Researcher: The target is a pullulanase from Savagea, possibly a single domain of it: MEIQLKEIERIEDPTGILAGVREEVHFVVRFEDEEDELYRADGIGVRLLIHVDEQAILAHFIYETADGAILQYELDEDELQALYEHYAQNK

The starting design is a 93-residue minibinder: GFFDQFSLEELKEMYVVNKEKFKKVLMRIIQLLRMIAKGVGDEEELKEELREKVAQEEEYLKILKELKEAIKRKRKELGLPPKGPISAAAASQ

Predicted structure:
């Protein structure tokens, strides 16, 4: 699995109503196994919602890079951990 | 748990529906925060809606977590891979 971090956006909360700090992270991810249902020659988009203080992924969404269509799949725990570690190294 | 009574296909459908609603709640939260930051609209009304959306977000996170675990358990019971399509409509012929 090849990971390319594209963007980290801090979600600003001037109200204090959100519990803790959140960031939204965008990746492009390429799977090496062409038989993987998530394999695309140009990769897929992955967006994470991160709870910074708990060091946790609150949610993830997977997209087609071409048109932004949501893919109805879930990444497994190892894939999510790899994305989190890449994010943590580059934030 | 409550979700273990449903078939794998029912669980997948429930997950897709709830994830779409969850996404809308997340988008609204971000929009509300931006409106409040810009001073657009009635700040107290926007804060009240924000509190409602945060509560909804917490509820969806719980539901989606429980559904995801139920799907994983159901797949294990059926001898299926732990990873696969979530939507019943994603399975073409």
């Amino acid at each position: 699995m090849e990971i390319q971090l594209k963007e980290i956006e801090r979600i600003e909360d001037p109200t204090g109503i959100l519990a803790g700090v959140r960031e939204e992270v965008h990746f492009v991810v390429r799977f090496e196994d062409e038989e993987d249902e998530l394999y695309r020659a140009d990769g897929i988009g992955v967006r994470l919602l991160i709870h910074v203080d708990e060091q946790a992924i609150l949610a993830h969404f997977i997209y087609e890079t071409a048109d932004g269509a949501i893919l109805q799949y879930e990444l497994d725990e190892d894939e999510l951990q790899a994305l989190y570690e890449h994010y943590a190294q580059n934030k | 748990g409550f979700f273990d009574q449903f078939s794998l296909e029912e669980l997948k459908e429930m997950y897709v529906v709830n994830k779409e609603k969850f996404k809308k709640v997340l988008m609204r939260i971000i929009q509300l925060l931006r409106m409040i930051a810009k001073g657009v609209g009635d700040e107290e009304e926007l804060k009240e809606e924000l509190r409602e959306k945060v509560a909804q977000e917490e509820e969806y996170l719980k539901i989606l977590k429980e559904l995801k675990e139920a799907i994983k358990r159901k797949r294990k019971e059926l001898g299926l891979p732990p990873k696969g399509p979530i939507s019943a409509a994603a399975a073409s012929q």

How does it sit?

Modeller: Its first helix lies across the target's strand residues Leu49, Ala59 and Phe61. The second helix meets the target's Ile17 and Arg22, and a loop runs past its Gln72 and Glu74. Every structure and change in binding described here is computed, not measured.

Researcher: What happens with isoleucine 30 to tryptophan, together with lysine 83 to arginine?

Modeller: Predicted binding is unchanged. Trp30 rests against the target's Ile11, which isoleucine only grazed, and Arg83 keeps the salt bridge to the target's Glu79 while adding Asp36. The extra contacts bring no evident gain, so the starting design stays.

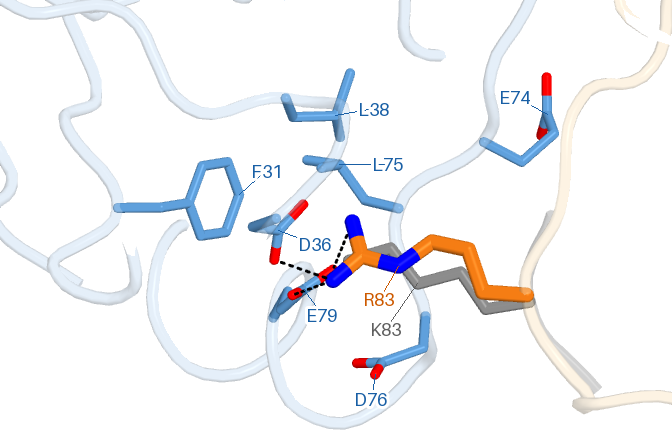
Lysine 83 to arginine near the target's Asp36 and Glu79, with the old side chain gray, the new one orange and target residues blue. Each close-up shows one of several predicted models, with close polar atoms joined by dashes; the discussion ignores those that don't recur across predictions.

Researcher: And alanine 37 to glutamine?

Modeller: It makes no appreciable difference to predicted binding. Alanine in the first helix skims the target's Pro14, and the longer glutamine only brushes Pro14 and Glu12.

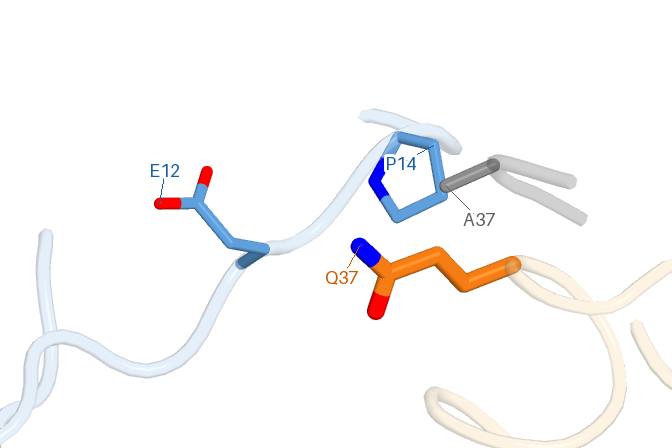
Alanine 37 to glutamine, with the target's Glu12 and Pro14.

Researcher: Lysine 23 to isoleucine, with isoleucine 86 to phenylalanine?

Modeller: Predicted binding stays level, although the pose shifts. Ile23 gives up lysine's contact with the target's Phe61 and Ile70, while Phe86 lies against the target's Glu74 as isoleucine did. Neither substitution is kept.

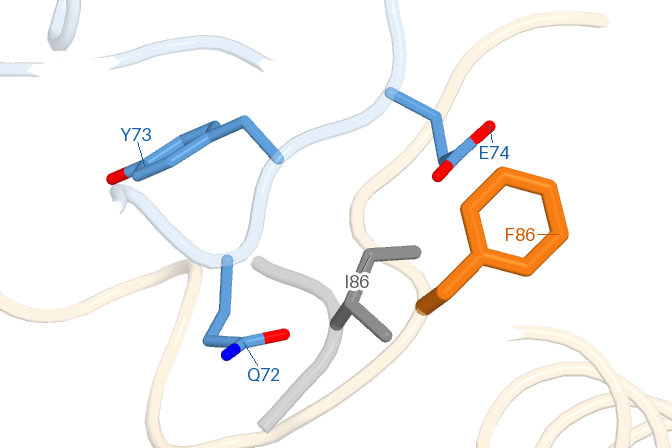
Isoleucine 86 to phenylalanine, with the target's Gln72, Tyr73 and Glu74.

Researcher: What about leucine 26 to tyrosine?

Modeller: Predicted binding is much stronger. Leucine, in the first helix, touched the target's Leu49 and Phe61. Tyrosine keeps Leu49, reaches Ile11 and Glu24, and hydrogen-bonds to Glu24. A ring tipped with a hydroxyl probably suits this spot, where greasy side chains border a carboxylate. This candidate becomes the running best.

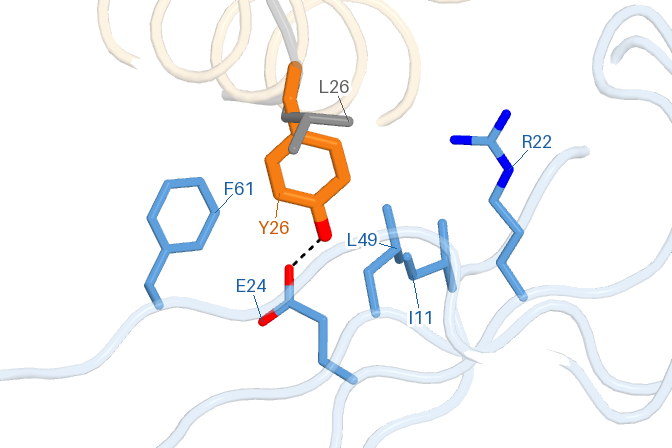
Leucine 26 to tyrosine among the target's Ile11, Glu24, Leu49 and Phe61.

Researcher: Building on that, lysine 47 to glutamine?

Modeller: Predicted binding is unchanged. Both side chains lie along the target's Thr15 and Ile17, so the positive charge seems dispensable here.

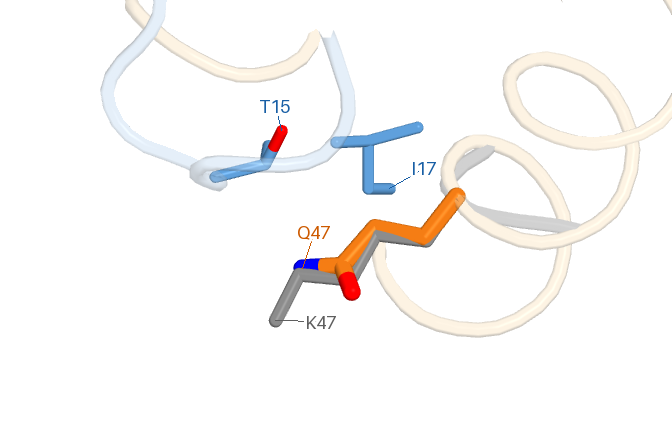
Lysine 47 to glutamine, with the target's Thr15 and Ile17.

Researcher: Arginine 51 to lysine?

Modeller: The substitution is computed to be neutral. Either long side chain reaches from the second helix to the target's Ile17, and the running best stands.

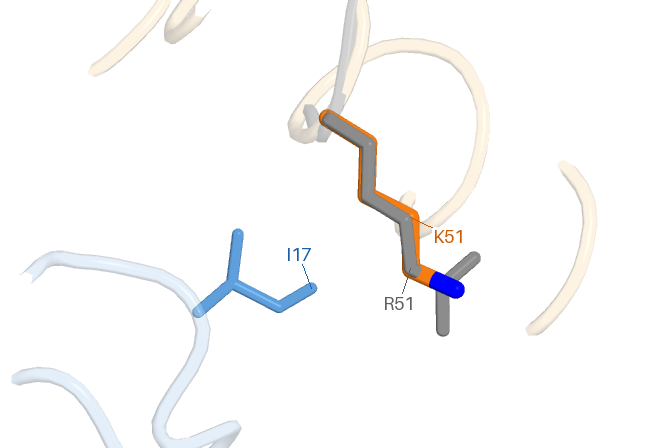
Arginine 51 to lysine beside the target's Ile17.

Researcher: How about tyrosine 15 to glutamate plus isoleucine 86 to tryptophan?

Modeller: The pair is predicted to destabilize the complex. Glu15 puts a negative charge beside the target's Glu74, where tyrosine made a hydrogen bond. Trp86 loses both its contact with Glu74 and the backbone hydrogen bond to the target's Gln72. The binder's Lys68 also loses its bridge to Glu74. Repulsion and excess bulk are both plausible causes.

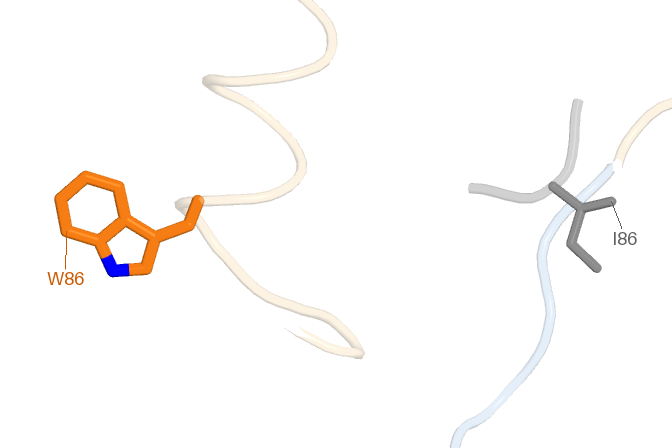
Isoleucine 86 to tryptophan, with the old binder laid onto the new pose and no target residue near enough to draw.

Researcher: Glutamate 57 to arginine?

Modeller: Predicted binding is greatly reduced. Glutamate in the second helix formed a salt bridge with the target's Arg22. With arginine, the binder cannot be placed reliably, so repulsion between the positive charges is a likely explanation, but only an inference.

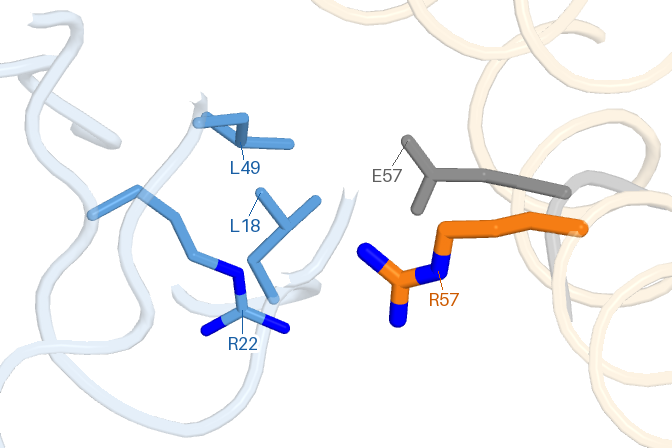
Glutamate 57 to arginine, with the target's Leu18, Arg22 and Leu49.

Researcher: Methionine 27 to glutamate, alongside leucine 33 to isoleucine?

Modeller: Predicted binding holds steady. Glu27 gains a salt bridge to the target's Arg47, where methionine had no lasting contact, and Ile33 still meets the target's Asp13 and Leu18. The binder's Tyr26 loses packing against the target's Ile11 and Glu24, so gains and losses may cancel.

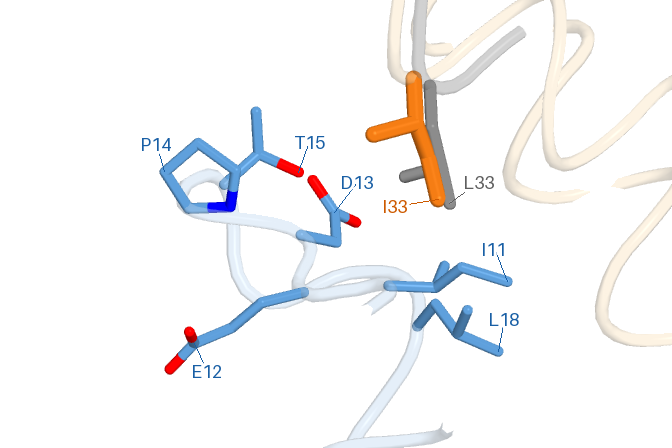
Leucine 33 to isoleucine, with the target's Asp13 and Leu18.

Researcher: Lysine 72 to leucine?

Modeller: There is no real change in predicted binding. The salt bridge to the target's Glu77 disappears with nothing in its place, which suggests it contributes little.

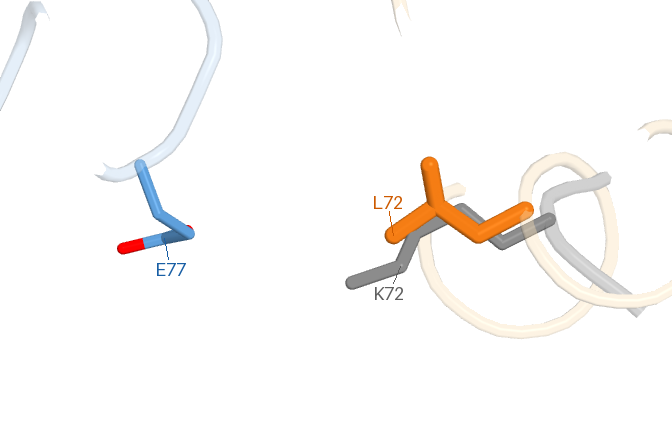
Lysine 72 to leucine near the target's Glu77.

Researcher: What of lysine 47 to serine with leucine 50 to glutamine?

Modeller: This candidate is computed to be unfavorable. Serine no longer reaches the target's Thr15 and Ile17, and Gln50 still touches Ile17 but is more polar than leucine. Poorer hydrophobic cover of that target loop may be responsible, though the two effects cannot be separated.

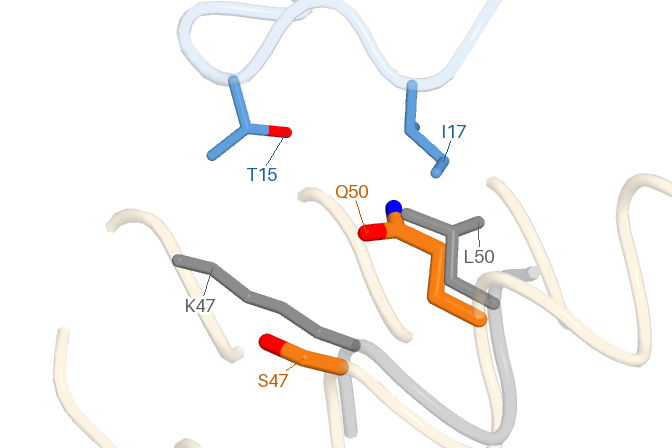
Leucine 50 to glutamine and lysine 47 to serine, with the target's Thr15 and Ile17.

Researcher: Valine 16 to alanine and phenylalanine 22 to histidine?

Modeller: Predicted binding is weaker. Ala16 loses valine's contact with the target's Gln72. His22, smaller and more polar than phenylalanine, only skims the target's Ala59 and Phe61, where the old ring sat closely. Either loss could matter.

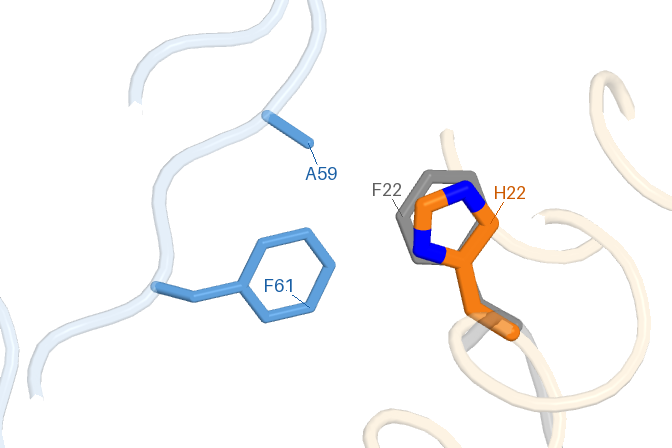
Phenylalanine 22 to histidine, with the target's Ala59 and Phe61.

Researcher: Leucine 33 to histidine?

Modeller: That reduces predicted binding. Histidine leaves the target's Asp13 and Leu18 for Ile11 and a hydrogen bond to the Glu12 backbone, and the binder's Ile36 comes off the target's Thr15. Since isoleucine was tolerated in a paired substitution, an aliphatic side chain seems to fit better here.

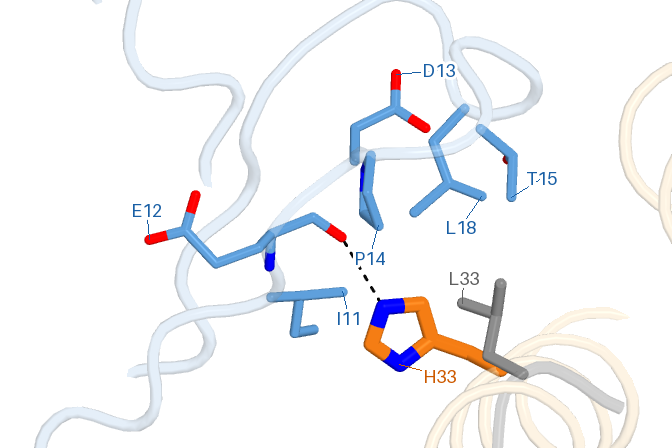
Leucine 33 to histidine, with the target's Ile11, Glu12, Asp13 and Leu18.

Researcher: Lysine 19 to glutamine?

Modeller: Predicted binding is reduced. From the first helix, lysine hydrogen-bonded to the target's His60 backbone, lay against Phe61 and formed a salt bridge with Glu74. Glutamine only brushes Gln72 and Glu74, presumably lacking the reach and charge for that job.

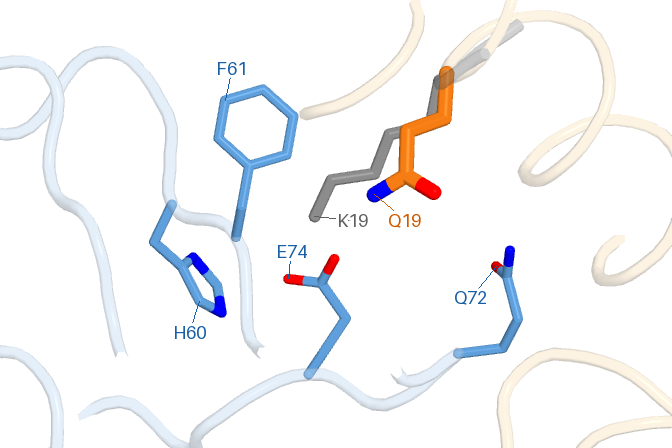
Lysine 19 to glutamine, with the target's His60, Phe61, Gln72 and Glu74.

Researcher: And tyrosine 15 to lysine combined with lysine 19 to threonine?

Modeller: Predicted binding is far weaker. Lys15 forms a salt bridge with the target's Glu74, but Thr19 keeps none of lysine's contacts, and the binder's Lys68 and Lys83 lose their bridges to the target's Glu74 and Glu79. A nearby positive charge apparently cannot stand in for Lys19, though replacing the ring at 15 may also cost something.

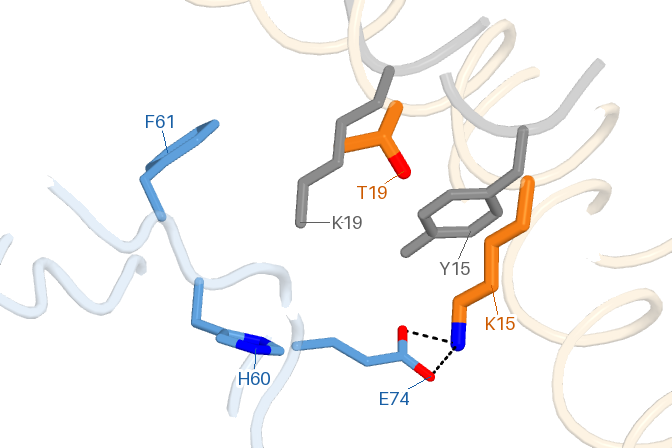
Lysine 19 to threonine and tyrosine 15 to lysine, with the target's His60, Phe61 and Glu74.

Researcher: Lysine 23 to tyrosine with glutamate 57 to aspartate?

Modeller: Predicted binding is essentially unchanged. Tyr23 keeps the contact with the target's Phe61, and Asp57 keeps the bridge to its Arg22. Charge seems to matter more than length at 57.

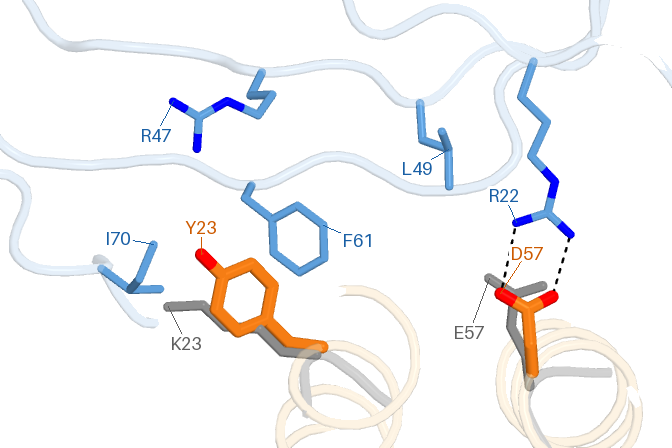
Lysine 23 to tyrosine and glutamate 57 to aspartate, with the target's Arg22 and Phe61.

Researcher: Tyrosine 26 to isoleucine?

Modeller: It is predicted to destabilize the complex severely. Isoleucine retains only the target's Leu49, losing Ile11 and Glu24 along with the hydrogen bond. As leucine also fared much worse than tyrosine, hydrophobicity alone appears insufficient here.

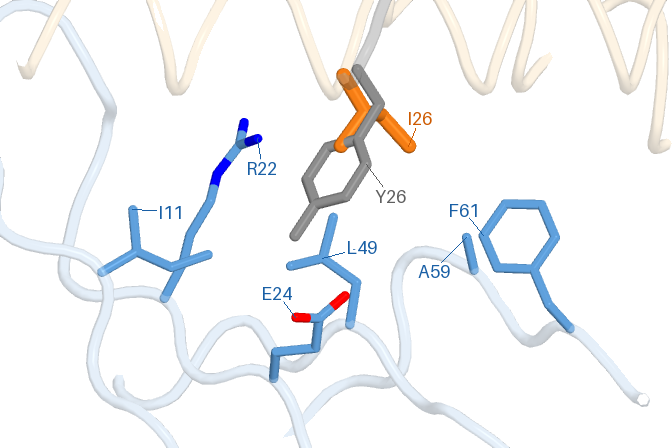
Tyrosine 26 to isoleucine, with the target's Ile11, Glu24 and Leu49.

Researcher: Tyrosine 15 to phenylalanine, plus isoleucine 86 to leucine?

Modeller: Predicted binding is improved. Phe15 still lies against the target's Glu74, without the hydrogen bond. Leu86 keeps the backbone hydrogen bond to the target's Gln72 and now nestles against Gln72 and Tyr73 as well as Glu74. That broader fit may help, but neither substitution is tested alone. Both carry forward in the new running best.

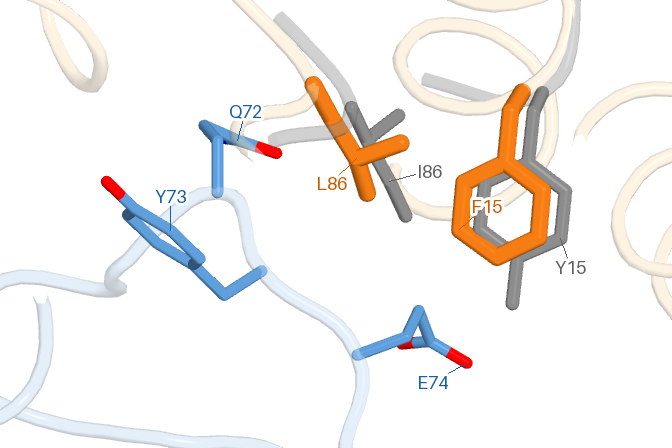
Isoleucine 86 to leucine and tyrosine 15 to phenylalanine, with the target's Gln72, Tyr73 and Glu74.

Researcher: From there, phenylalanine 22 to isoleucine with leucine 86 to tyrosine?

Modeller: The combination is computed to be unfavorable. Tyr86 preserves leucine's contacts, whereas Ile22 makes only glancing contact with the target's Ala59 and Phe61. That points toward the missing phenylalanine ring, without proving it.

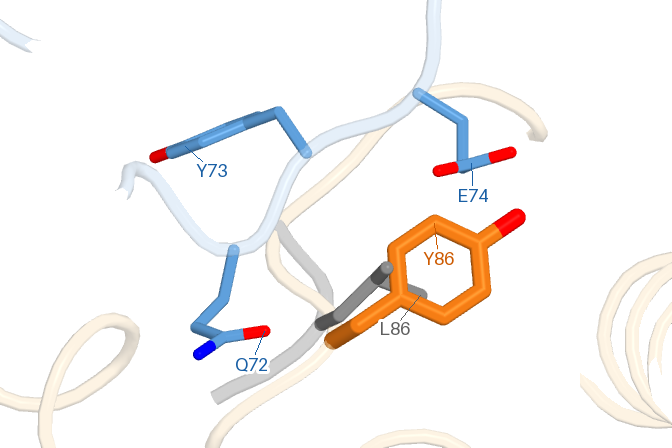
Leucine 86 to tyrosine, with the target's Gln72, Tyr73 and Glu74.

Researcher: Which design is best overall?

Modeller: The one carrying leucine 26 to tyrosine, tyrosine 15 to phenylalanine and isoleucine 86 to leucine. Its interface is modelled with confidence, and its predicted binding is much stronger than the starting design's. Its sequence is: GFFDQFSLEELKEMFVVNKEKFKKVYMRIIQLLRMIAKGVGDEEELKEELREKVAQEEEYLKILKELKEAIKRKRKELGLPPKGPLSAAAASQ

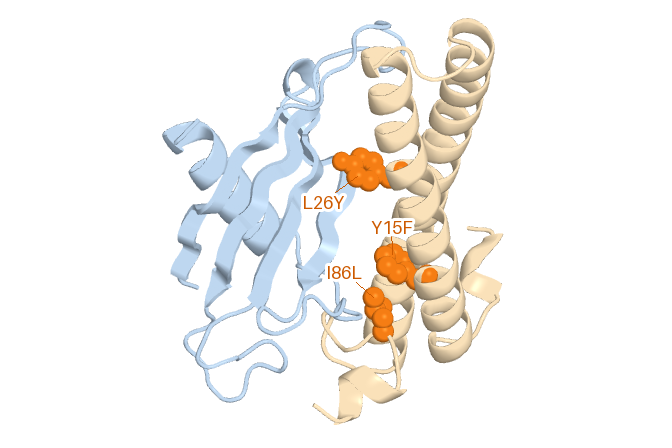
The whole final complex, with the target pale blue, the binder pale orange and side chains that differ from the start as orange spheres.

Researcher: So what does this target want from a binder?

Modeller: The predictions favor tyrosine at binder position 26, spanning the target's Leu49 and Glu24; lysine at 19, linking the target's His60 backbone, Phe61 and Glu74; and an acidic residue at 57, facing the target's Arg22. They also favor an aliphatic side chain at 33, against the target's Leu18.

Paired substitutions suggest, less firmly, phenylalanine at binder positions 15 and 22, leucine at 86, and long or hydrophobic side chains at 47 and 50 over the target's Ile17. Binder positions 23, 37, 51 and 72 appear tolerant, and extra salt bridges bring no automatic gain.

The predictions argue against placing like charges opposite the target's Arg22 or, probably, Glu74, against shortening the binder's Tyr26 or Lys19, and against putting polar side chains where the binder covers hydrophobic target residues.